# Case study: an antibody Fv against an Lrp/AsnC ligand binding domain

The target is an Lrp/AsnC ligand binding domain-containing protein from Paracoccaceae; the sequence shown may be one domain of it.

Target sequence: MTNLVFVQLRCRPGTTYKVAEQILLKEVHSELYSTSGDYDLIMKLYVPEGEDTGKFINGILADVTELERSLTTMTFKAF

Starting antibody Fv, each chain numbered sequentially from its first residue: VH: DVKLQESGGGSVKLGGSLKLSCVVSGFTFSEHFMSWVRQTPEKRLELVAVITFLLNKTYYPDNVKGRFTISRDNAENTLYLQMSSLKSEDTALYYCARGDQFQPGFAYWGQGTSVTVSS VL: DIQLTQSPASLAVSLGQRATISCRASQSVSLASYYLLHWYQHKPGQPPKLLIKYASELVSGVPARFSGSGSGTDFTLNIHPVEEEDTATYYCQHSYKLPYTFGGGTKLEIK

Computed backbone of the complex, before any changes:
Amino acid sequence: MTNLVFVQLRCRPGTTYKVAEQILLKEVHSELYSTSGDYDLIMKLYVPEGEDTGKFINGILADVTELERSLTTMTFKAF
Amino acid sequence: DVKLQESGGGSVKLGGSLKLSCVVSGFTFSEHFMSWVRQTPEKRLELVAVITFLLNKTYYPDNVKGRFTISRDNAENTLYLQMSSLKSEDTALYYCARGDQFQPGFAYWGQGTSVTVSS
Amino acid sequence: DIQLTQSPASLAVSLGQRATISCRASQSVSLASYYLLHWYQHKPGQPPKLLIKYASELVSGVPARFSGSGSGTDFTLNIHPVEEEDTATYYCQHSYKLPYTFGGGTKLEIK
């Protein structure tokens, strides 16, 4: 099992850059991209060893305004 | 090669104005947060201004807010700091620094440009 | 604003020995278990150089004799063994929230 997760973020219409700047200023993500489809951003994130993944991600996102939904994808094996 | 080159420093009287420039190369300037950080004669380091790249939002600590304006010209790869109502405590070596959107801290700094505010 | 207090203000260490520099934050600078506390080396006539990020992660190209530790509000930079070229002022800096602030600096001299 890896500590790598992907978090997709859905933002209120017209606010993707506002959400992105809030996340960029936290400086905890590995990568952040804007995306097409049902979500507006995807964040690549390494969860520290021994940390509860849900608590970690919620701690990052709790004060992010204009965020409507997040979806966390756990990873298991890298090829 | 990331390079940051400050200029525009000099001596200026209390209450005066001065505009600093920082020309950059070796990276896509329009995709990075940029900052000014100064070192006082007492060797303290202080963040002076930040400008974002997506929305061009600016931030200033209270001691310079209203007197300093950070701006950028992405076409000229140049960061600016407009300083006005200068005080003696603004005497410092001013660095241009790059915030890395995927790495913490200030990994890239210029050589600095000196500002002296005298009575 | 978050205040960072460094100690000692200056330190003289014999070549080959250990230098220990402390940084205390006025409030926690952790985002979960990420410690948003970074260390810089500043030599006269040069810009600051980032040494350690996230309290303990060594920046690429920095010698392994530099190490960082700590959590929450209390952080330490260690240099062991100290070499002649380590004469500099060392600063901690947090990026937890704006404004980012620096510690007051610790001047290291090799005696």

Every structure and every outcome below was computed, and no experiment has yet tested any of them.

1. The first round made one swap, Y34L in CDR-L1 of VL. Tyr34 packed against the target's Val28, Pro48 and Phe56, and its side chain hydrogen-bonded to the backbone of the target's Tyr46. The sequence containing Y34L was predicted to bind the target more tightly. Leu34 kept the contacts with Val28 and Phe56 but gave up those with Pro48 and Tyr46, and two neighbors, VL Leu31 and Ser33, lost packing as well. A compact, greasy side chain plausibly suits the Val28 and Phe56 surface, though the contacts lost leave the gain only partly explained. Y34L was carried forward into the parent.

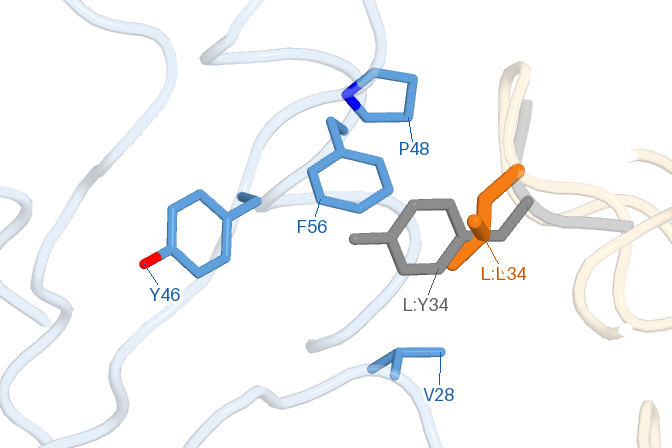
Close-up of VL Y34L, with the old side chain in gray, the new one in orange and the target's Val28, Tyr46, Pro48 and Phe56 in blue. In every panel, a dashed line is a polar contact in that particular model; the discussion ignores those that don't recur across predictions.

2. The next round took up CDR-H3 of VH with the swap F102Y. In the parent, Phe102 lay against the target's Glu31, in a loop. Variant F102Y was expected to behave as a binder equivalent to the parent. Tyr102 still rested on Glu31 and also reached the target's Ser30. The two side chains share an aromatic ring and differ by one hydroxyl, and that small addition seems to have changed little here. The parent stayed as it was, with Phe102 in place.

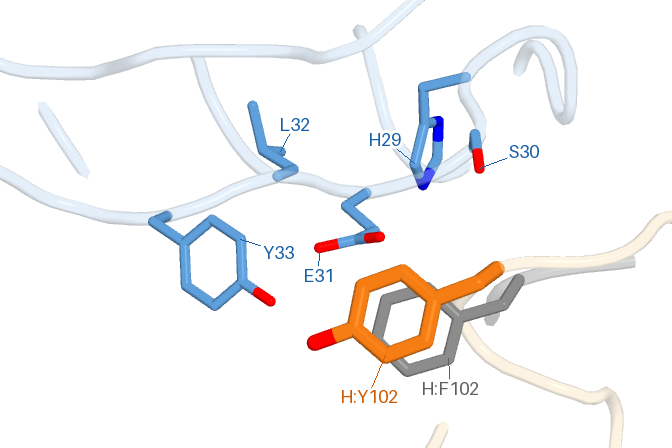
Close-up of VH F102Y beside the target's His29, Ser30, Glu31, Leu32 and Tyr33.

3. This round turned to CDR-L2 of VL, with the swap Y54S. The side chain of Tyr54 hydrogen-bonded to the backbone of the target's Glu27, just past the end of a helix. The Y54S variant, set against the parent, was predicted to be a weaker binder of the target. Ser54 could not be placed with any confidence, and the hydrogen bond was gone. Serine also carries a hydroxyl, but on a much shorter side chain, so it was probably too small to do tyrosine's work. The parent kept Tyr54.

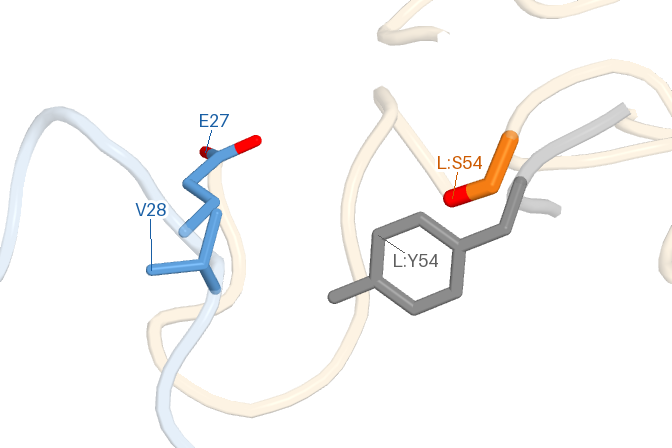
Close-up of VL Y54S beside the target's Glu27 and Val28.

4. Two swaps came together: K57T in CDR-H2 of VH and L36R in CDR-L1 of VL. Lys57 only grazed the target's Glu21, while Leu36 sat loosely near Lys26, Glu27 and Val28. The sequence containing K57T and L36R was predicted to bind the target far more tightly. Thr57 now hydrogen-bonded to Glu21, and the side chain of Arg36 hydrogen-bonded to the backbone of Lys26 and Glu27. VL Ala32 gained packing on Val28 and Ile60, while VL Leu34 lost its contacts with Val28 and Phe56. The likely reason is that polar groups replaced loose contacts on a polar stretch of the target, but this round could not divide the credit. Both swaps entered the parent.

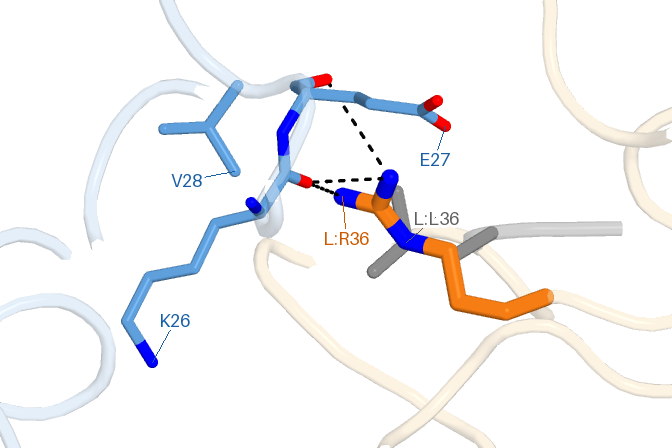
Close-up of VL L36R beside the target's Lys26, Glu27 and Val28.

5. Another pair followed: F33I in CDR-H1 of VH and A32I in CDR-L1 of VL. Phe33 packed on the target's Leu24 and Leu25, and Ala32 on Val28, Phe56 and Ile60. Variant F33I/A32I was predicted to behave as a severely compromised binder. Ile33 held Leu25 but not Leu24. Ile32 kept Phe56, moved onto Gly59, and lost Val28 and Ile60. VL Leu98 also came away from Leu25, although VL Tyr54 regained a hydrogen bond to the backbone of Glu27. Isoleucine has no aromatic ring to offer at 33 and is bulkier than alanine at 32; either change may have hurt, and the pair does not show which. Neither was kept.

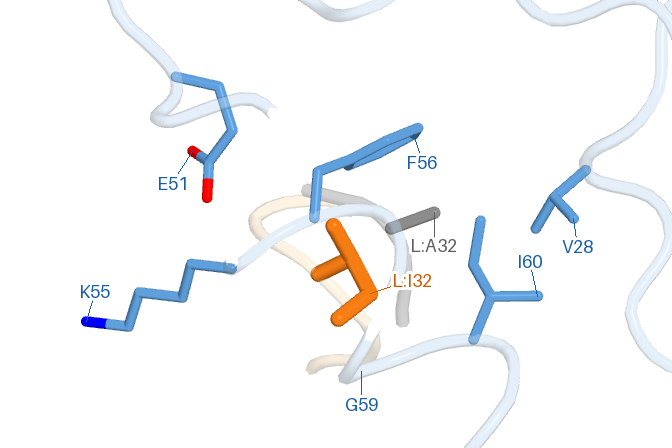
Close-up of VL A32I beside the target's Val28, Glu51, Lys55, Phe56, Gly59 and Ile60.

6. In VH, F33Y in CDR-H1 was joined to N56D in CDR-H2. Phe33 covered the target's Leu24 and Leu25, while Asn56 was only loosely near Glu21. The F33Y/N56D variant, set against the parent, was predicted to be a weaker binder of the target. Tyr33 gained a hydrogen bond to Glu27 but lost its packing on Leu24, and VL Leu98 lost Leu25. Asp56 stayed near Glu21 without a firm contact. An aspartate close to a glutamate is likely to be repelled, which may have contributed, but the two effects cannot be separated. The parent was unchanged.

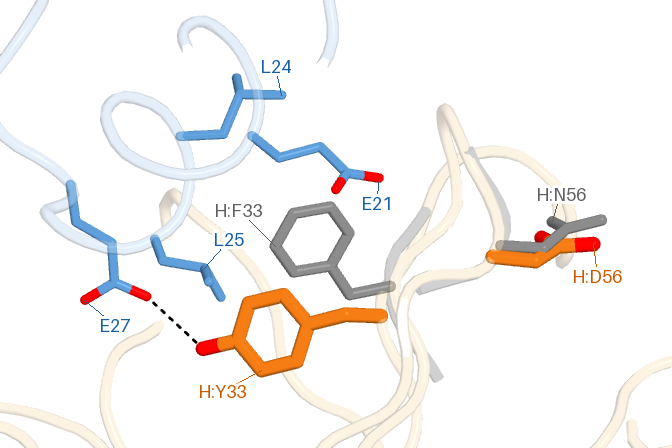
Close-up of VH F33Y and N56D beside the target's Glu21, Leu24, Leu25 and Glu27.

7. Two swaps fell in CDR-H3 of VH, F102E and P104E. Phe102 now sat loosely by the target's His29 and Ser30, and Pro104 loosely by Glu27. The sequence containing F102E and P104E was predicted to bind the target more loosely. Both new glutamates ended up near Glu27, neither in a firm contact. Bringing two negative charges toward a third is the probable cost, though the round does not say how much each swap contributed. The parent kept Phe102 and Pro104.

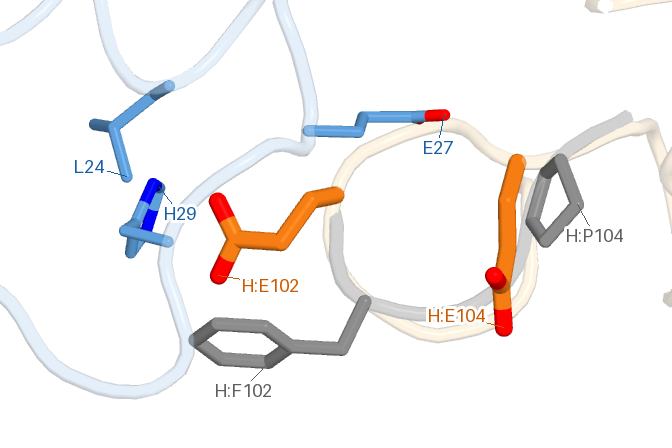
Close-up of VH F102E and P104E beside the target's Leu24, Glu27 and His29, with the old binder laid onto the new pose.

8. The same loop was altered again, by the single swap Q103K in VH. Gln103 had no steady contact with the target. Variant Q103K was predicted to behave as an improved binder. Lys103 itself came only loosely near Glu27, but its neighbor Pro104 now packed on Leu25 and Glu27, and VL Ser33 packed on Pro48. VH Leu54 lost its contact with Leu24. A positive charge near the negative Glu27 is a reasonable explanation, perhaps helped by the better seating of Pro104. Q103K was carried forward into the parent.

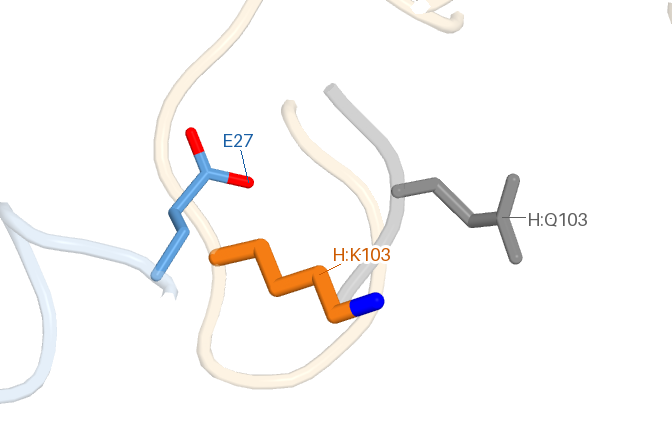
Close-up of VH Q103K beside the target's Glu27, with the old binder laid onto the new pose.

9. This round tried T57K alone in CDR-H2 of VH, putting back the starting residue. Thr57 hydrogen-bonded to the target's Glu21. The T57K variant, set against the parent, was expected to be a weaker binder of the target. Lys57 only brushed Glu21, and VL Leu98 lost its packing on Leu25. Lysine's charge is opposite to glutamate's, yet that attraction apparently did not make up for the hydrogen bond that threonine had formed. Thr57 remained in the parent.

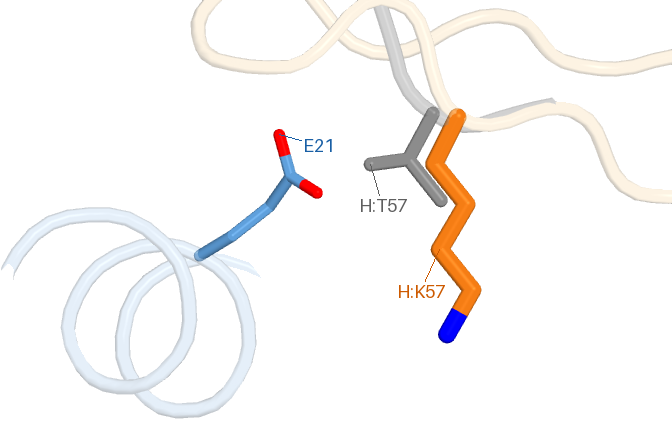
Close-up of VH T57K beside the target's Glu21.

10. L54A in CDR-H2 of VH was paired with R36N in CDR-L1 of VL. Leu54 packed on the target's Tyr17 and Glu21. Arg36 hydrogen-bonded through its side chain to the backbone of Lys26 and packed along Glu27. The sequence containing L54A and R36N was predicted to bind the target far more loosely. Neither Ala54 nor Asn36 could be placed confidently. Both are shorter than the residues they replaced and probably could not cover the same ground, but the round does not show which loss mattered more. The parent kept Leu54 and Arg36.

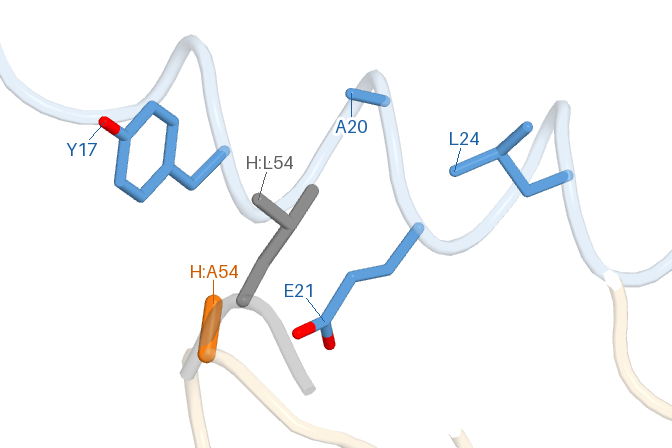
Close-up of VH L54A beside the target's Tyr17, Ala20, Glu21 and Leu24.

11. P104S was the only swap, in CDR-H3 of VH. Pro104 packed on the target's Leu25 and Glu27. Variant P104S was predicted to behave as a compromised binder. On paper it gained a good deal: Ser104 hydrogen-bonded to Glu27 through both backbone and side chain, VL Arg36 formed a salt bridge with Glu27, and VH Leu54 packed on Leu24. Against that, position 104 no longer packed on Leu25, and VL Ser33 lost Pro48. The lost greasy contact may have outweighed the polar ones, but the contacts do not clearly account for the result. Pro104 stayed.

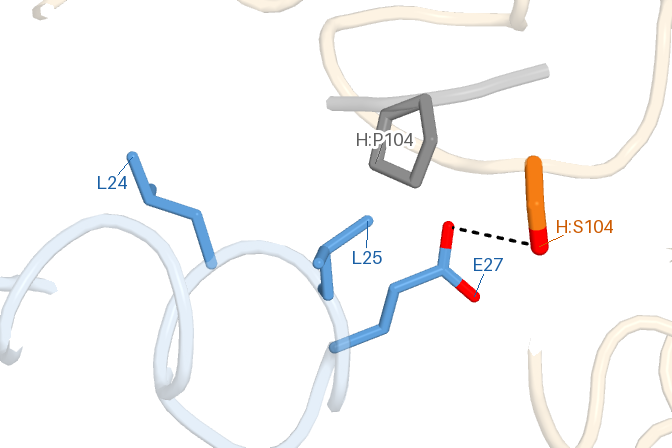
Close-up of VH P104S beside the target's Leu24, Leu25 and Glu27.

12. The swap F33L tested CDR-H1 of VH by itself. Phe33 packed on the target's Leu24 and Leu25. The F33L variant, set against the parent, was predicted to be a weaker binder of the target. Leu33 only skimmed Leu25. VH Tyr59 and VL Leu98 also lost their packing on Leu25, and VL Ser33 its packing on Pro48. Leucine is greasy but smaller than phenylalanine and has no ring, so it probably covered the two target leucines less well. The parent kept Phe33.

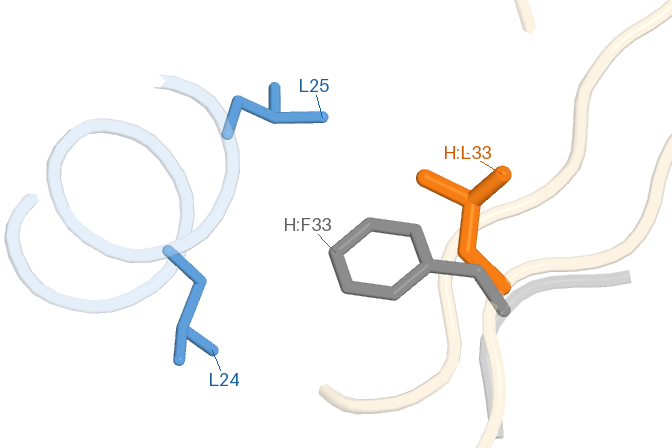
Close-up of VH F33L beside the target's Leu24 and Leu25.

13. R36A isolated position 36 in CDR-L1 of VL. Arg36 hydrogen-bonded to the backbone of the target's Lys26 and packed on Glu27. The sequence containing R36A was predicted to bind the target far more loosely. Ala36 made no steady contact with the target, and VL Ser33 lost its packing on Pro48. Alanine has neither the length nor the polar group to replace what arginine did, which is the simplest reading of so large a drop. Arg36 stayed in the parent.

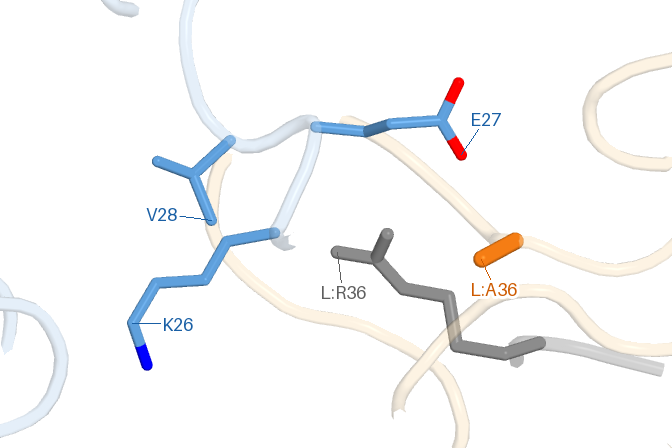
Close-up of VL R36A beside the target's Lys26, Glu27 and Val28.

14. Two neighbors in CDR-H2 of VH were changed together, F53G and L55R. Phe53 packed on the target's Leu24. Leu55 packed on Tyr17, Lys18 and Glu21, and its backbone hydrogen-bonded to Glu21. Variant F53G/L55R was predicted to behave as a severely compromised binder. Arg55 kept all the contacts of Leu55, and the backbone of Leu54 added a hydrogen bond to Glu21. Gly53, however, was merely near Glu21 and no longer covered Leu24. Glycine has no side chain to pack, so the loss at 53 is the most visible fault, though the pairing leaves the role of L55R open. Neither swap was kept.

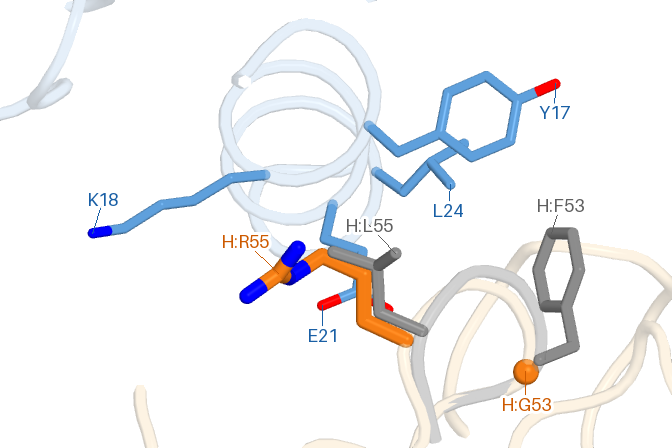
Close-up of VH L55R and F53G beside the target's Tyr17, Lys18, Glu21 and Leu24.

15. L55D in CDR-H2 and P104W in CDR-H3 were tried together in VH. Leu55 packed on the target's Tyr17, Lys18 and Glu21, with a backbone hydrogen bond to Glu21; Pro104 packed on Leu25 and Glu27. The L55D/P104W variant, set against the parent, was predicted to be a far weaker binder of the target. Asp55 kept Tyr17 and the backbone bond but lost its packing on Lys18 and Glu21. Trp104 touched the same residues as proline, while VL Ser33 and Leu98 lost contacts. A negative aspartate beside Glu21 is a likely problem, but a share belonging to the bulky tryptophan cannot be excluded. The parent was unchanged.

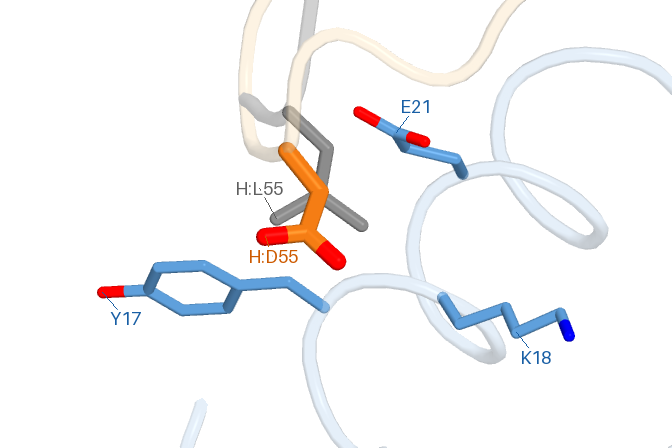
Close-up of VH L55D beside the target's Tyr17, Lys18 and Glu21.

16. T57F in CDR-H2 of VH was combined with R36M in CDR-L1 of VL. Thr57 hydrogen-bonded to the target's Glu21; Arg36 hydrogen-bonded to the backbone of Lys26 and packed on Glu27. The sequence containing T57F and R36M was predicted to bind the target far more loosely. Phe57 only hovered near Glu21, and Met36 still packed on Glu27 but had lost the bond to Lys26. VH Tyr59 and VL Leu98 both came off Leu25, and VL Ala32 off Val28. Neither new side chain can form the hydrogen bond it displaced, a probable cause that the two swaps share. Thr57 and Arg36 stayed.

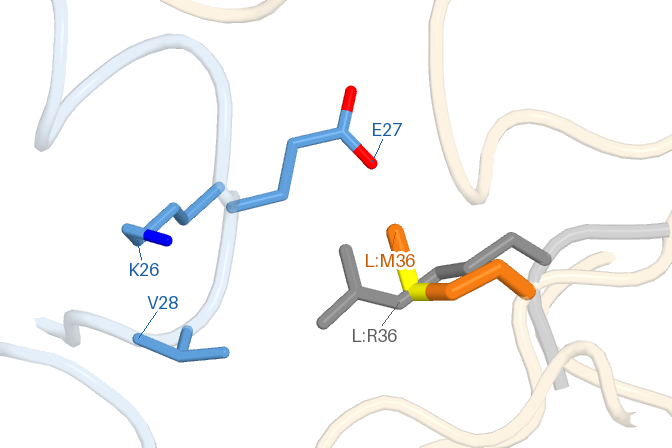
Close-up of VL R36M beside the target's Lys26, Glu27 and Val28.

17. L55V and T57I were made together in CDR-H2 of VH. Leu55 packed on the target's Tyr17, Lys18 and Glu21 and hydrogen-bonded to Glu21 through its backbone, while Thr57 hydrogen-bonded to Glu21. Variant L55V/T57I was predicted to behave as a compromised binder. Val55 kept its backbone bond and its packing on Tyr17 and Lys18, but not on Glu21. Ile57 made only loose contact. The backbones of Phe53 and Leu54 gained hydrogen bonds to Glu21, yet VH Tyr59 and VL Leu98 lost Leu25. Isoleucine has no hydroxyl to replace threonine's, which may explain part of the loss. The parent kept Leu55 and Thr57.

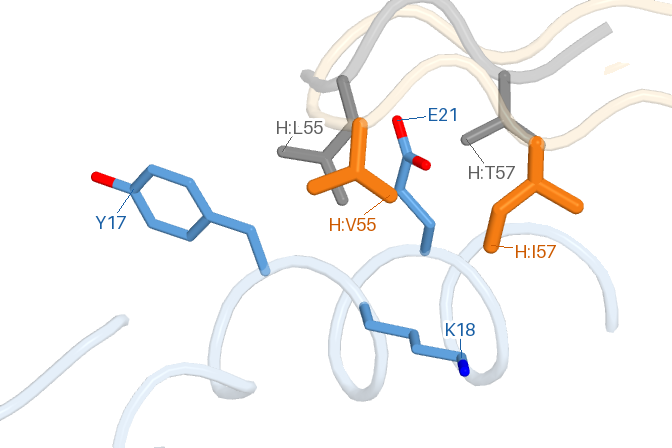
Close-up of VH L55V and T57I beside the target's Tyr17, Lys18 and Glu21.

The overall best was therefore the design reached in round 8, carrying K57T and Q103K in VH and Y34L and L36R in VL. It was predicted to bind far more tightly than the starting antibody.

Final design, VH and VL: VH: DVKLQESGGGSVKLGGSLKLSCVVSGFTFSEHFMSWVRQTPEKRLELVAVITFLLNTTYYPDNVKGRFTISRDNAENTLYLQMSSLKSEDTALYYCARGDQFKPGFAYWGQGTSVTVSS VL: DIQLTQSPASLAVSLGQRATISCRASQSVSLASLYRLHWYQHKPGQPPKLLIKYASELVSGVPARFSGSGSGTDFTLNIHPVEEEDTATYYCQHSYKLPYTFGGGTKLEIK

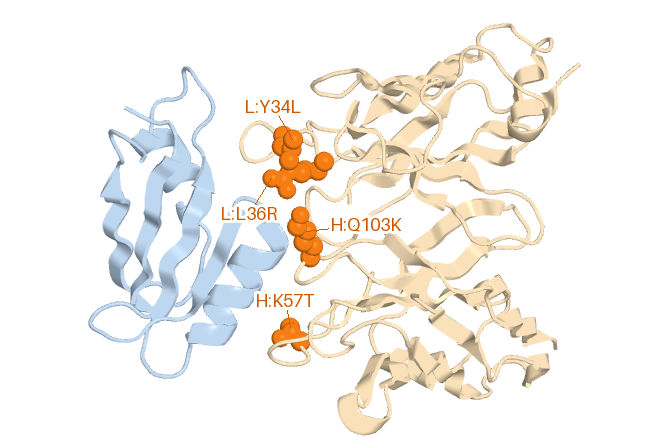
The whole final complex, with the target in pale blue, the binder in pale orange and the side chains that differ from the start as orange spheres.

## What this target wants from a binder

The predictions favor a binder that covers the greasy helix residues Leu24 and Leu25 while answering the polar groups around them, at Glu21, Lys26 and Glu27.

VH position 33 favors phenylalanine. Leucine alone was predicted to be weaker, as were isoleucine and tyrosine in pairs. VL position 36 favors arginine, whose side chain reaches the target's backbone: alanine alone was predicted to be far weaker, and asparagine and methionine fared as badly in pairs. VH position 57 favors threonine, which bonds to Glu21. Lysine alone was predicted to be weaker, and phenylalanine and isoleucine did no better in company. VL position 54 favors tyrosine over the shorter serine.

In CDR-H3, proline is favored at 104, where serine alone was predicted to be weaker, and lysine at 103, near Glu27. Position 102 tolerated tyrosine in place of phenylalanine. In VL, leucine was preferred to tyrosine at 34.

Other lessons are less certain, because they rest on paired swaps. Keeping Phe53, Leu54 and Leu55 in VH, and the small Ala32 in VL, appears sensible. So does avoiding new acidic side chains near Glu21 and Glu27, since every variant that placed one there was predicted to be weaker. A new hydrogen bond is also no guarantee: P104S gained several and was still predicted to lose ground.